# Changing a minibinder against a Sphingobium protein

The surface this binder covers is mostly helical, with a proline-containing loop and a stretch rich in alanine and lysine near the end of the chain. It belongs to a carboxymuconolactone decarboxylase-like domain-containing protein from Sphingobium.

Target sequence: MADSRLDAALEVQRAMFPPGFADNAMKNASEFSKPFFVMMAEQLFGEIWTRPGLSRRDRSLITVAMLTVLNRSEELQLHVPGAIANGVTRDEIREVLLQAMGYGGVPYAVAAFKSADEALRKLDAADAAKTA

Starting binder, 93 residues: DDDDEVYERFEEYMDEAFDALDSGEAGARRRIAEALAEALNAAGPHYNDPRIRELLREFLRRAREARPDDEDLLDALAYYFIGDDELLDILFA

Backbone model:
């Protein structure tokens, strides 16, 4: 039987992230960390991201803000393009990062803007290649 | 058996990506991006199949060697492999 929670997680991740991202993380997980990656996929992406109480767009705005104040530039590389895929605009991402500066501090916002610039440059190159 | 069918479909799309890379044509970046997106979608949960990973490694080595200064191509490829440190290391070696 299909695992409906895992199927839901894959649907969310395929809509937001490059192909193969989730599968690569699972394959590279050690025996020690594999249960965490399974639980994360099923509970975060399969259950939390699928709840109807907030749209995926709104969840992306919140996620970008949290990653900024937690100083998570690597995860922003993934979630900034993911937010675009969920209908967030670039102007809105800028506003979220500015909001996070006010509550989280300038150094974290500097890192987040650098990461967002890099992520958007890569996304633009990929999109331009498909339309050129 | 089922894995072989997935790999064959993946390989067909990757052949188009290799052809585009080798062509030097205007529009080669578009053909590469389209073929790669289709290949990765075809691989799906089989992304980590050793044959699939070896073909991806080969493609990225060739892209870096053939077009080391094509920043637009390299950035586009880097997007498709966010989170894959091995493949990104090959691309930017």
């Amino acid at each position: 039987m299909a695992d409906s929670r895992l199927d839901a997680a894959l649907e969310v991740q395929r809509a937001m992230f490059p192909p193969g991202f989730a599968d690569n993380a699972m394959k590279n997980a050690s025996e020690f960390s594999k249960p965490f990656f399974v639980m994360m996929a099923e509970q975060l992406f399969g259950e939390i991201w699928t709840r109807p109480g907030l749209s995926r767009r709104d969840r992306s705005l919140i996620t970008v803000a949290m990653l900024t104040v937690l100083n998570r530039s690597e995860e922003l590389q993934l979630h900034v393009p993911g937010a675009i895929a969920n209908g967030v605009t670039r102007d809105e991402i800028r506003e979220v990062l500015l909001q996070a500066m006010g509550y989280g501090g300038v150094p974290y916002a500097v890192a987040a803007f650098k990461s967002a610039d890099e992520a958007l440059r890569k996304l633009d190159a990929a999109d331009a290649a498909k339309t050129a | 058996d089922d894995d072989d069918e997935v790999y064959e479909r993946f390989e067909e799309y990757m052949d188009e990506a290799f052809d585009a890379l080798d062509s030097g044509e205007a529009g080669a970046r578009r053909r590469i991006a389209e073929a790669l997106a289709e290949a990765l979608n075809a691989a799906g949960p089989h992304y980590n199949d050793p044959r699939i990973r070896e073909l991806l490694r080969e493609f990225l080595r060739r892209a870096r060697e053939a077009r080391p200064d094509d920043e637009d191509l390299l950035d586009a490829l880097a997007y498709y492999f966010i989170g894959d440190d091995e493949l990104l290391d090959i691309l930017f070696a």

All structures and binding changes here come from computational prediction, with nothing measured in the lab. Each trial alters the template, meaning the best design so far, and is compared with it. Changes carry forward only when a new template is declared.

## Arg29Tyr + Ala76Gly + Tyr79Leu + Asp84Arg

What do these four changes do to the starting design? They are predicted to diminish binding sharply. In the template, Tyr79 on helix 4 rests among the target's Pro18, Pro81, Lys122, Leu123 and Ala126, and Ala76 lies against the target's Ala125 and Ala126. Arg29 and Asp84 only graze the target. The variant has no reliable bound arrangement. Shrinking two packed side chains could leave gaps, but no single change can be blamed.

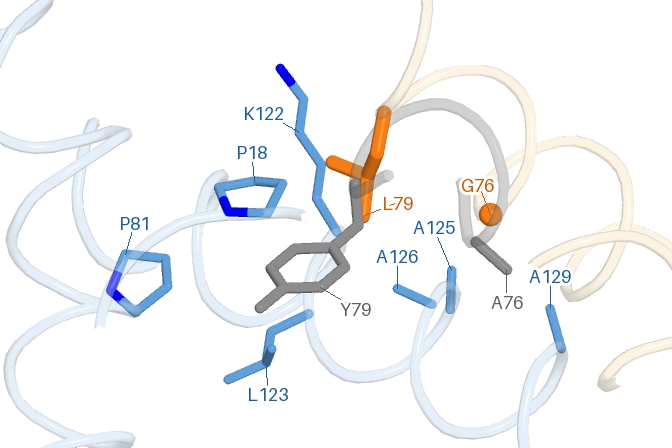
Tyr79Leu and Ala76Gly by the target's Pro18, Pro81, Leu123 and Ala126, with old side chains gray, new ones orange and target residues blue. Only one of the repeated predictions is pictured each time, with dashes for its possible hydrogen bonds; the text goes by what most predictions agree on, which may be fewer bonds.

## Tyr79Met

Can methionine stand in for this tyrosine? Predicted binding falls steeply, and again the binder finds no dependable placement. This time the loss belongs to position 79 alone. Methionine, like leucine, is hydrophobic but lacks a broad, rigid ring, which probably suits the target's prolines and the hydrocarbon stem of its Lys122.

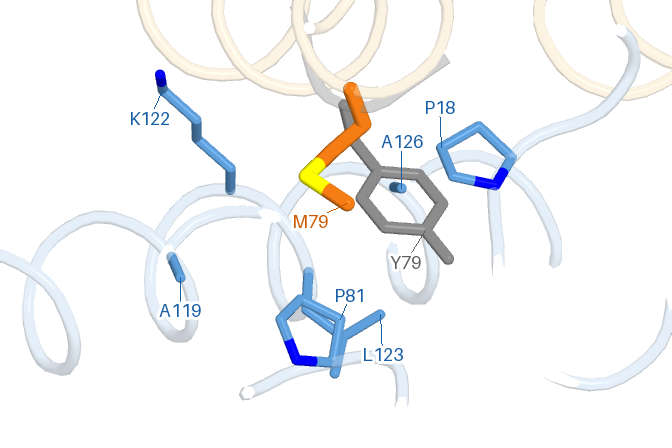
Tyr79Met among the target's Pro18, Pro81, Lys122, Leu123 and Ala126.

## Ala37Glu + Ala42Val + His46Gly + Tyr47Lys

What follows from altering helix 2 and the loop after it? The set is predicted to boost binding greatly and becomes the template. Ala37 had no lasting contact, whereas Glu37 reaches the target's Pro19 and forms a salt bridge with its Lys130. Val42 stays out of the interface. Lys47 gives up the tyrosine's packing on the target's Asn24 and, like Gly46, just brushes its Lys27. The binder's Ala43 and Gly44 gain backbone hydrogen bonds to that lysine, and Tyr80 gains contact with the target's Ala126. Both the charge pair and the new backbone bonds may contribute.

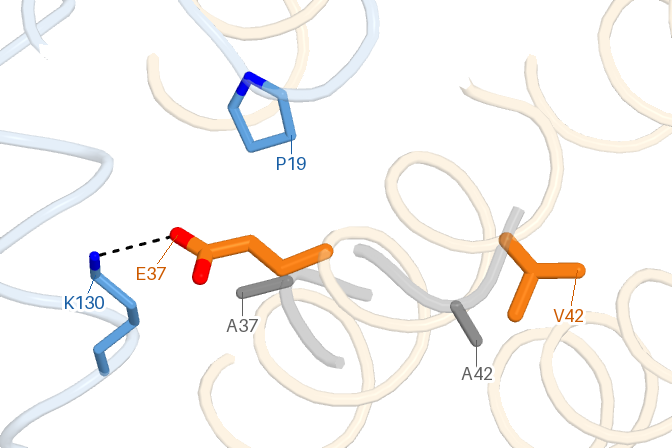
Ala37Glu and Ala42Val, shown with the target's Pro19 and Lys130.

## Arg30Phe + Lys47Leu + Tyr80Met

How does the template take three hydrophobic replacements? A large drop in binding is predicted. Arg30 on helix 2 lay along the target's Ala129, Lys130 and Ala132 and hydrogen-bonded to the Lys130 backbone. Phe30 cannot make that bond and sits against the target's Ala128 instead. Leu47 moves to the target's Gly20, while Met80 keeps little of the tyrosine's packing. Despite some new contacts elsewhere, Glu37 stops packing on the target's Lys130 and both backbone bonds to its Lys27 disappear, suggesting that the binder has shifted.

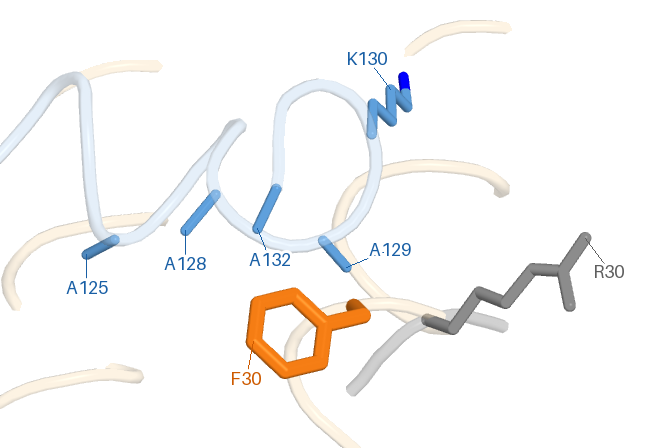
Arg30Phe near the target's Ala128, Ala129, Lys130 and Ala132.

## Tyr80Pro

What does proline do at this spot in helix 4? It is predicted to diminish binding severely. Tyr80 covered the target's Pro19 and Ala126, and with proline no trustworthy complex emerges. Proline removes the aromatic surface and lacks the backbone NH used in helical hydrogen bonding, so it may also disturb neighbouring Tyr79.

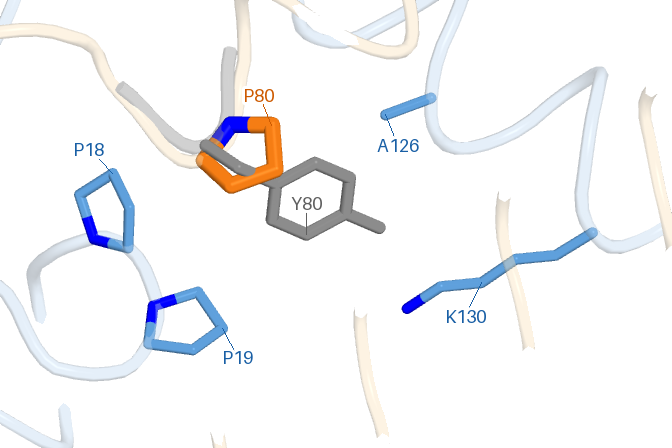
Tyr80Pro beside the target's Pro18, Pro19, Ala126 and Lys130.

## Arg29Ile + Glu37Gln + Lys47Asn

What happens when three charged residues become neutral? Modelled binding is much weaker. Ile29 settles against the target's Ala129, and Asn47 lightly touches its Asn24, Lys27 and Asn28. Gln37 still meets the target's Pro19 but, having no charge, loses the salt bridge to Lys130. The backbone bonds to the target's Lys27 go too, as does packing between the binder's Ala76 and the target's Ala126. The missing charge pair is a plausible cause, though it is not tested alone.

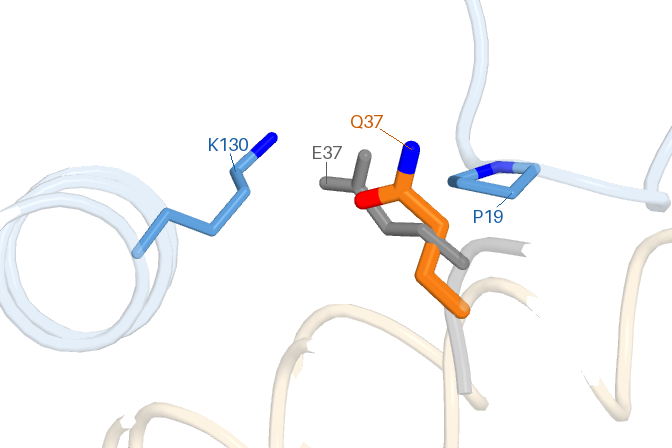
Glu37Gln with the target's Pro19 and Lys130.

## Arg29Ile + Glu37Ile + Ala76Val

How do three beta-branched side chains fare? They are predicted to diminish binding heavily, leaving the binder's position uncertain. Ile37 cannot pair with the target's Lys130, and Val76 adds bulk where alanine fitted against the target's Ala125 and Ala126. Branching near the backbone also suits helices less well. Any of these effects could matter.

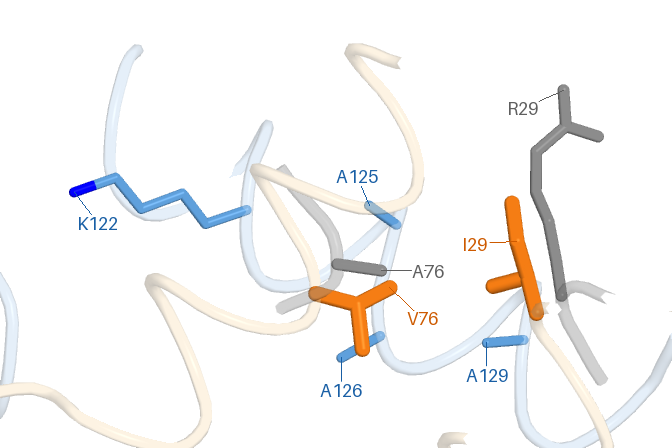
Ala76Val and Arg29Ile near the target's Ala125, Ala126 and Ala129.

## Ala43Thr + Asn48Arg + Ala76Glu

What is the effect of longer, polar side chains at these sites? Binding is predicted to diminish. Thr43 keeps the backbone bond to the target's Lys27 and adds another hydrogen bond, and Arg48 packs on that lysine as asparagine did. Glu76 extends its contacts to the target's Ala129, which Arg29 now also meets, while Tyr80 loses the target's Ala126. The contacts alone hardly explain the decline. Placing a carboxylate among alanines, or arginine beside lysine, may carry a cost.

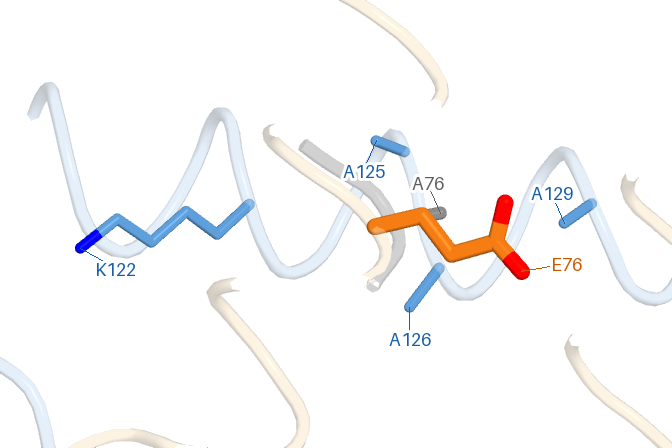
Ala76Glu against the target's Ala125, Ala126 and Ala129.

## Ile82Ser

Does it matter if this loop residue is small and polar? The change is predicted to diminish binding. Ile82 lies against the target's Gln77 and Leu78, but serine reaches only Leu78. The binder's Asp85 also comes close to the target's Glu74, a like charge. Lost hydrophobic cover and this repulsion probably outweigh a new hydrogen bond from Asn48 to the backbone of the target's Lys27.

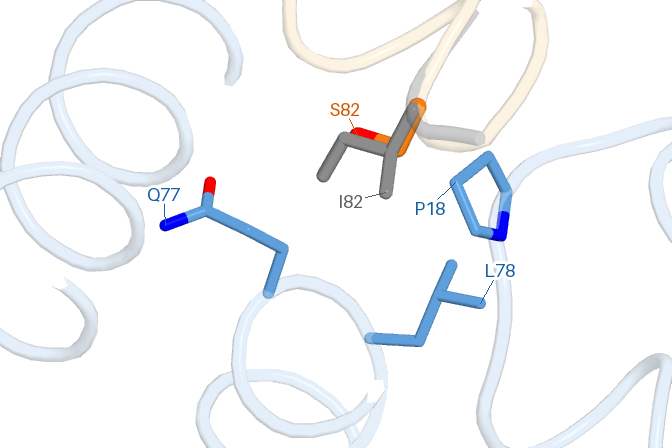
Ile82Ser next to the target's Gln77 and Leu78.

## Arg30Leu

Can leucine do this arginine's job? The prediction is a major loss of binding. Leu30 touches the same target residues, Ala129, Lys130 and Ala132, but makes no hydrogen bond to the Lys130 backbone. Together with the phenylalanine variant, this suggests that packing is insufficient here and that a long, positively charged hydrogen-bond donor suits the target's chain end.

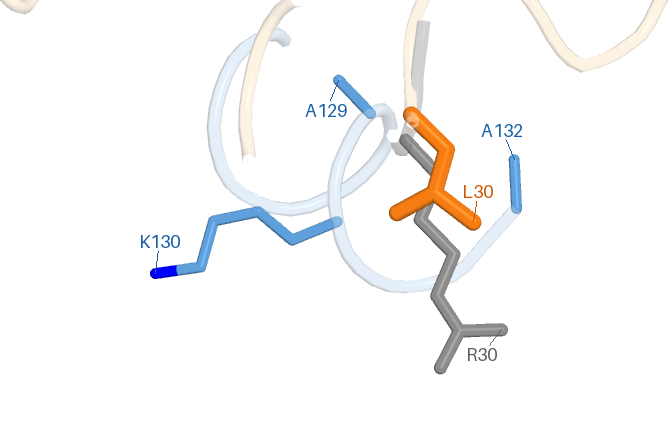
Arg30Leu along the target's Ala129, Lys130 and Ala132.

## Asp72Ile

What comes of exchanging an acid for a hydrophobic residue in helix 4? This is predicted to boost binding, and the design becomes the template. Asp72 only skimmed the target's Ala125, whereas Ile72 lies across Ala125, Ala128 and Ala129. Their methyl groups offer a carboxylate no partner and probably favor a nonpolar neighbour.

Elsewhere, Arg29 closes on the target's Ala129, and Asn41 and Gly44 gain hydrogen bonds to its Gly20 and Asn24, respectively. The backbone bonds to the target's Lys27 are lost, as is Arg30's bond to Lys130, so those particular bonds seem dispensable in this setting.

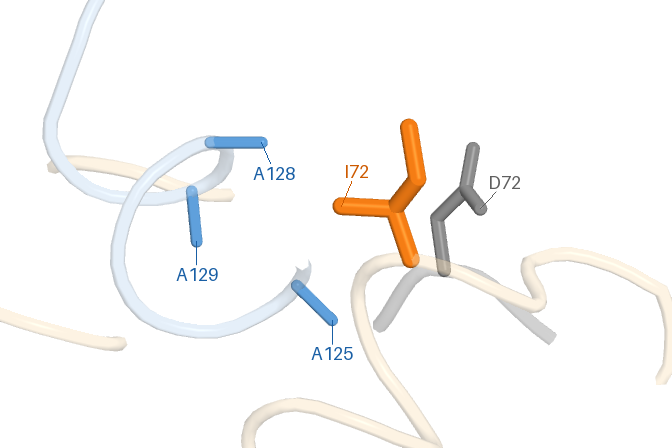
Asp72Ile facing the target's Ala125, Ala128 and Ala129.

## Gly27Asp + Asn41Leu + Pro45Gly

How do these changes in and before helix 2 affect the complex? Together they are predicted to boost binding, giving a new template. Leu41 trades asparagine's hydrogen bond to the backbone of the target's Gly20 for packing on its Pro19. The binder's Asp27 and Gly45 make no lasting target contact, although Pro45 had brushed the target's Asn28. Covering the nonpolar proline ring is the most visible explanation, but the other two changes could help through the binder's shape.

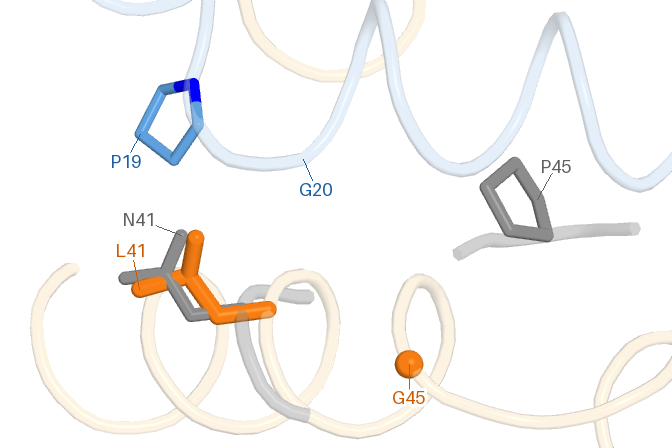
Asn41Leu and Pro45Gly, shown with the target's Pro19 and Gly20.

## Leu60Ala

What happens when a leucine in helix 3 is shortened? Predicted binding drops a long way. Neither leucine nor alanine has a steady contact with the target, so the interface offers no explanation. Leu60 may support the binder's core and hold the contacting helices in place.

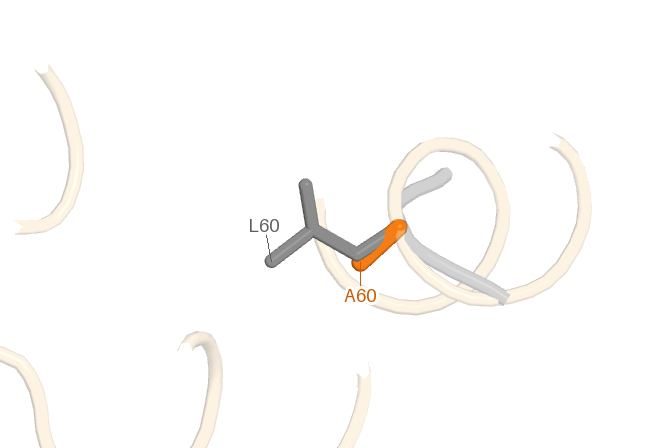
Leu60Ala in the binder, with no target residue near enough to be drawn.

## Arg29Glu + Leu41Val + Lys47Phe + Tyr80Asn

What does this mix of size and charge changes produce? It is predicted to diminish binding drastically. Glu29 keeps only a glancing contact with the target's Ala129, and Val41 and Asn80 scarcely reach its Pro19. Phe47 brushes the target's Asn24 instead of Lys27. Asp75 gains contact with the target's Lys122, but Leu40 loses a backbone bond to Asn24. Uncovering Pro19 from two sides is a likely contributor.

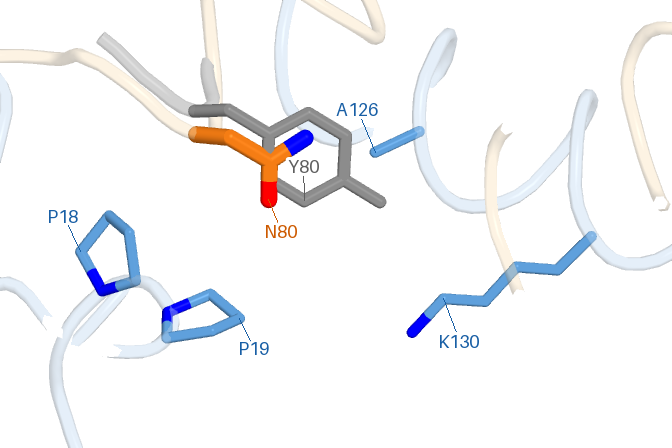
Tyr80Asn near the target's Pro18, Pro19, Ala126 and Lys130.

## Ile72Phe

How does an aromatic ring compare with isoleucine here? Binding is expected to diminish greatly. In the current template Ile72 packs on the target's Ala125 alone, while Phe72 also reaches Ala128 and Ala129. Tyr80 regains the target's Ala126, but Arg29 loses Ala129 and Leu40 loses its bond to the target's Asn24. The ring may be too bulky for this shallow surface, displacing helix 2 even as it touches more residues.

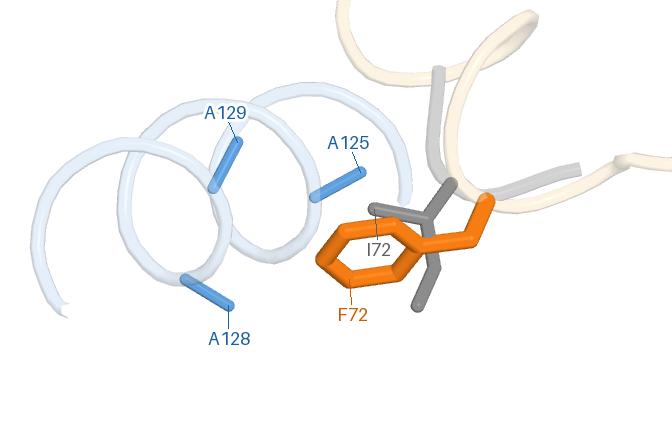
Ile72Phe over the target's Ala125, Ala128 and Ala129.

## Arg29Ala + Leu41Lys + Ala43Tyr + Asp75Gly

What results from shrinking two residues and enlarging two others? The combination is predicted to diminish binding. Ala29 hardly reaches the target's Ala129, while Lys41 still rests on its Pro19. Tyr43 packs on the target's Lys27 in place of a backbone bond that Ala43 makes again in this template. Gly75 gives up the salt bridge to the target's Arg121. Ile72 gains the target's Ala128, but Ala76 loses Ala125. The lost polar pairings may matter, though their shares cannot be separated.

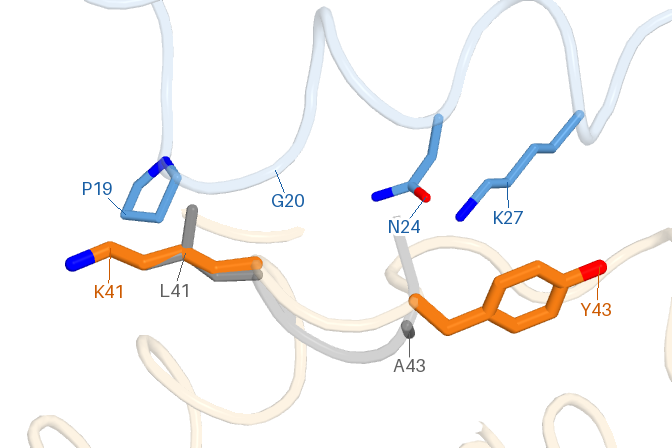
Ala43Tyr and Leu41Lys beside the target's Pro19, Gly20, Asn24 and Lys27.

## Glu25Gly + Leu40Phe + Phe92Arg

What do changes spread over a loop, helix 2 and helix 5 bring? The computed outcome is weaker binding. Positions 25 and 92 make no steady target contact before or after. Phe40 packs on the target's Pro19, but Leu40's backbone bond to the target's Asn24 is gone, and Leu41 loses its hold on Pro19. The ring may simply displace its neighbour, although effects of the other changes on the fold remain possible.

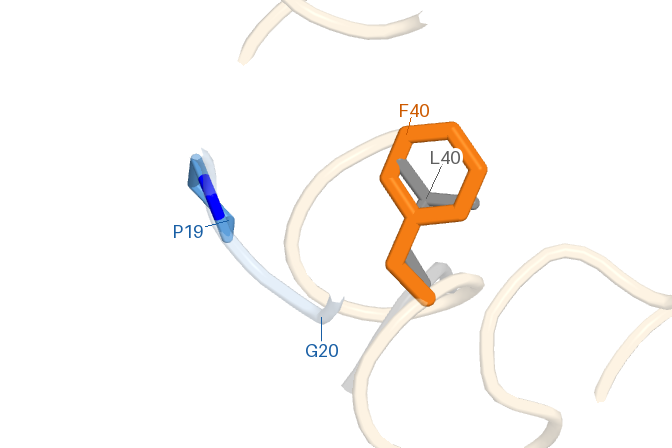
Leu40Phe by the target's Pro19 and Gly20.

## The final design and the target's preferences

The best design carries Gly27Asp + Ala37Glu + Asn41Leu + Ala42Val + Pro45Gly + His46Gly + Tyr47Lys + Asp72Ile. It is predicted to bind far better than the starting design, with a confidently modelled interface.

Final sequence: DDDDEVYERFEEYMDEAFDALDSGEADARRRIAEALEEALLVAGGGKNDPRIRELLREFLRRAREARPDDEILLDALAYYFIGDDELLDILFA

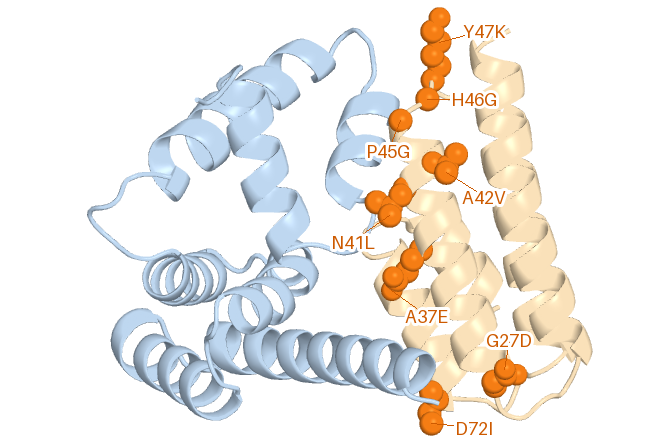
The whole final complex, with the target pale blue, the binder pale orange and side chains that differ from the start as orange spheres.

The predictions favor tyrosine at binder position 79, between the target's prolines and its Lys122, Leu123 and Ala126, with Tyr80 and Leu41 covering the target's Pro19. Against the target's alanine-rich helix, they favor a medium aliphatic side chain at 72 and, less certainly, alanine at 76. The binder's Ile82 supplies hydrophobic cover for the target's Gln77 and Leu78.

Around this packing, they favor arginine at 30 by the target's chain end, and acids at 37 and 75 paired with its Lys130 and Arg121. The binder's Leu40 and Ala43 add backbone bonds to the target's Asn24 and Lys27. Support for the acids and for positions 40, 41 and 43 comes only from combined changes.

The predictions disfavor methionine at 79, proline at 80, leucine at 30, a bulky ring at 72 and serine at 82. They also favor keeping Leu60, even though it has no steady contact with the target.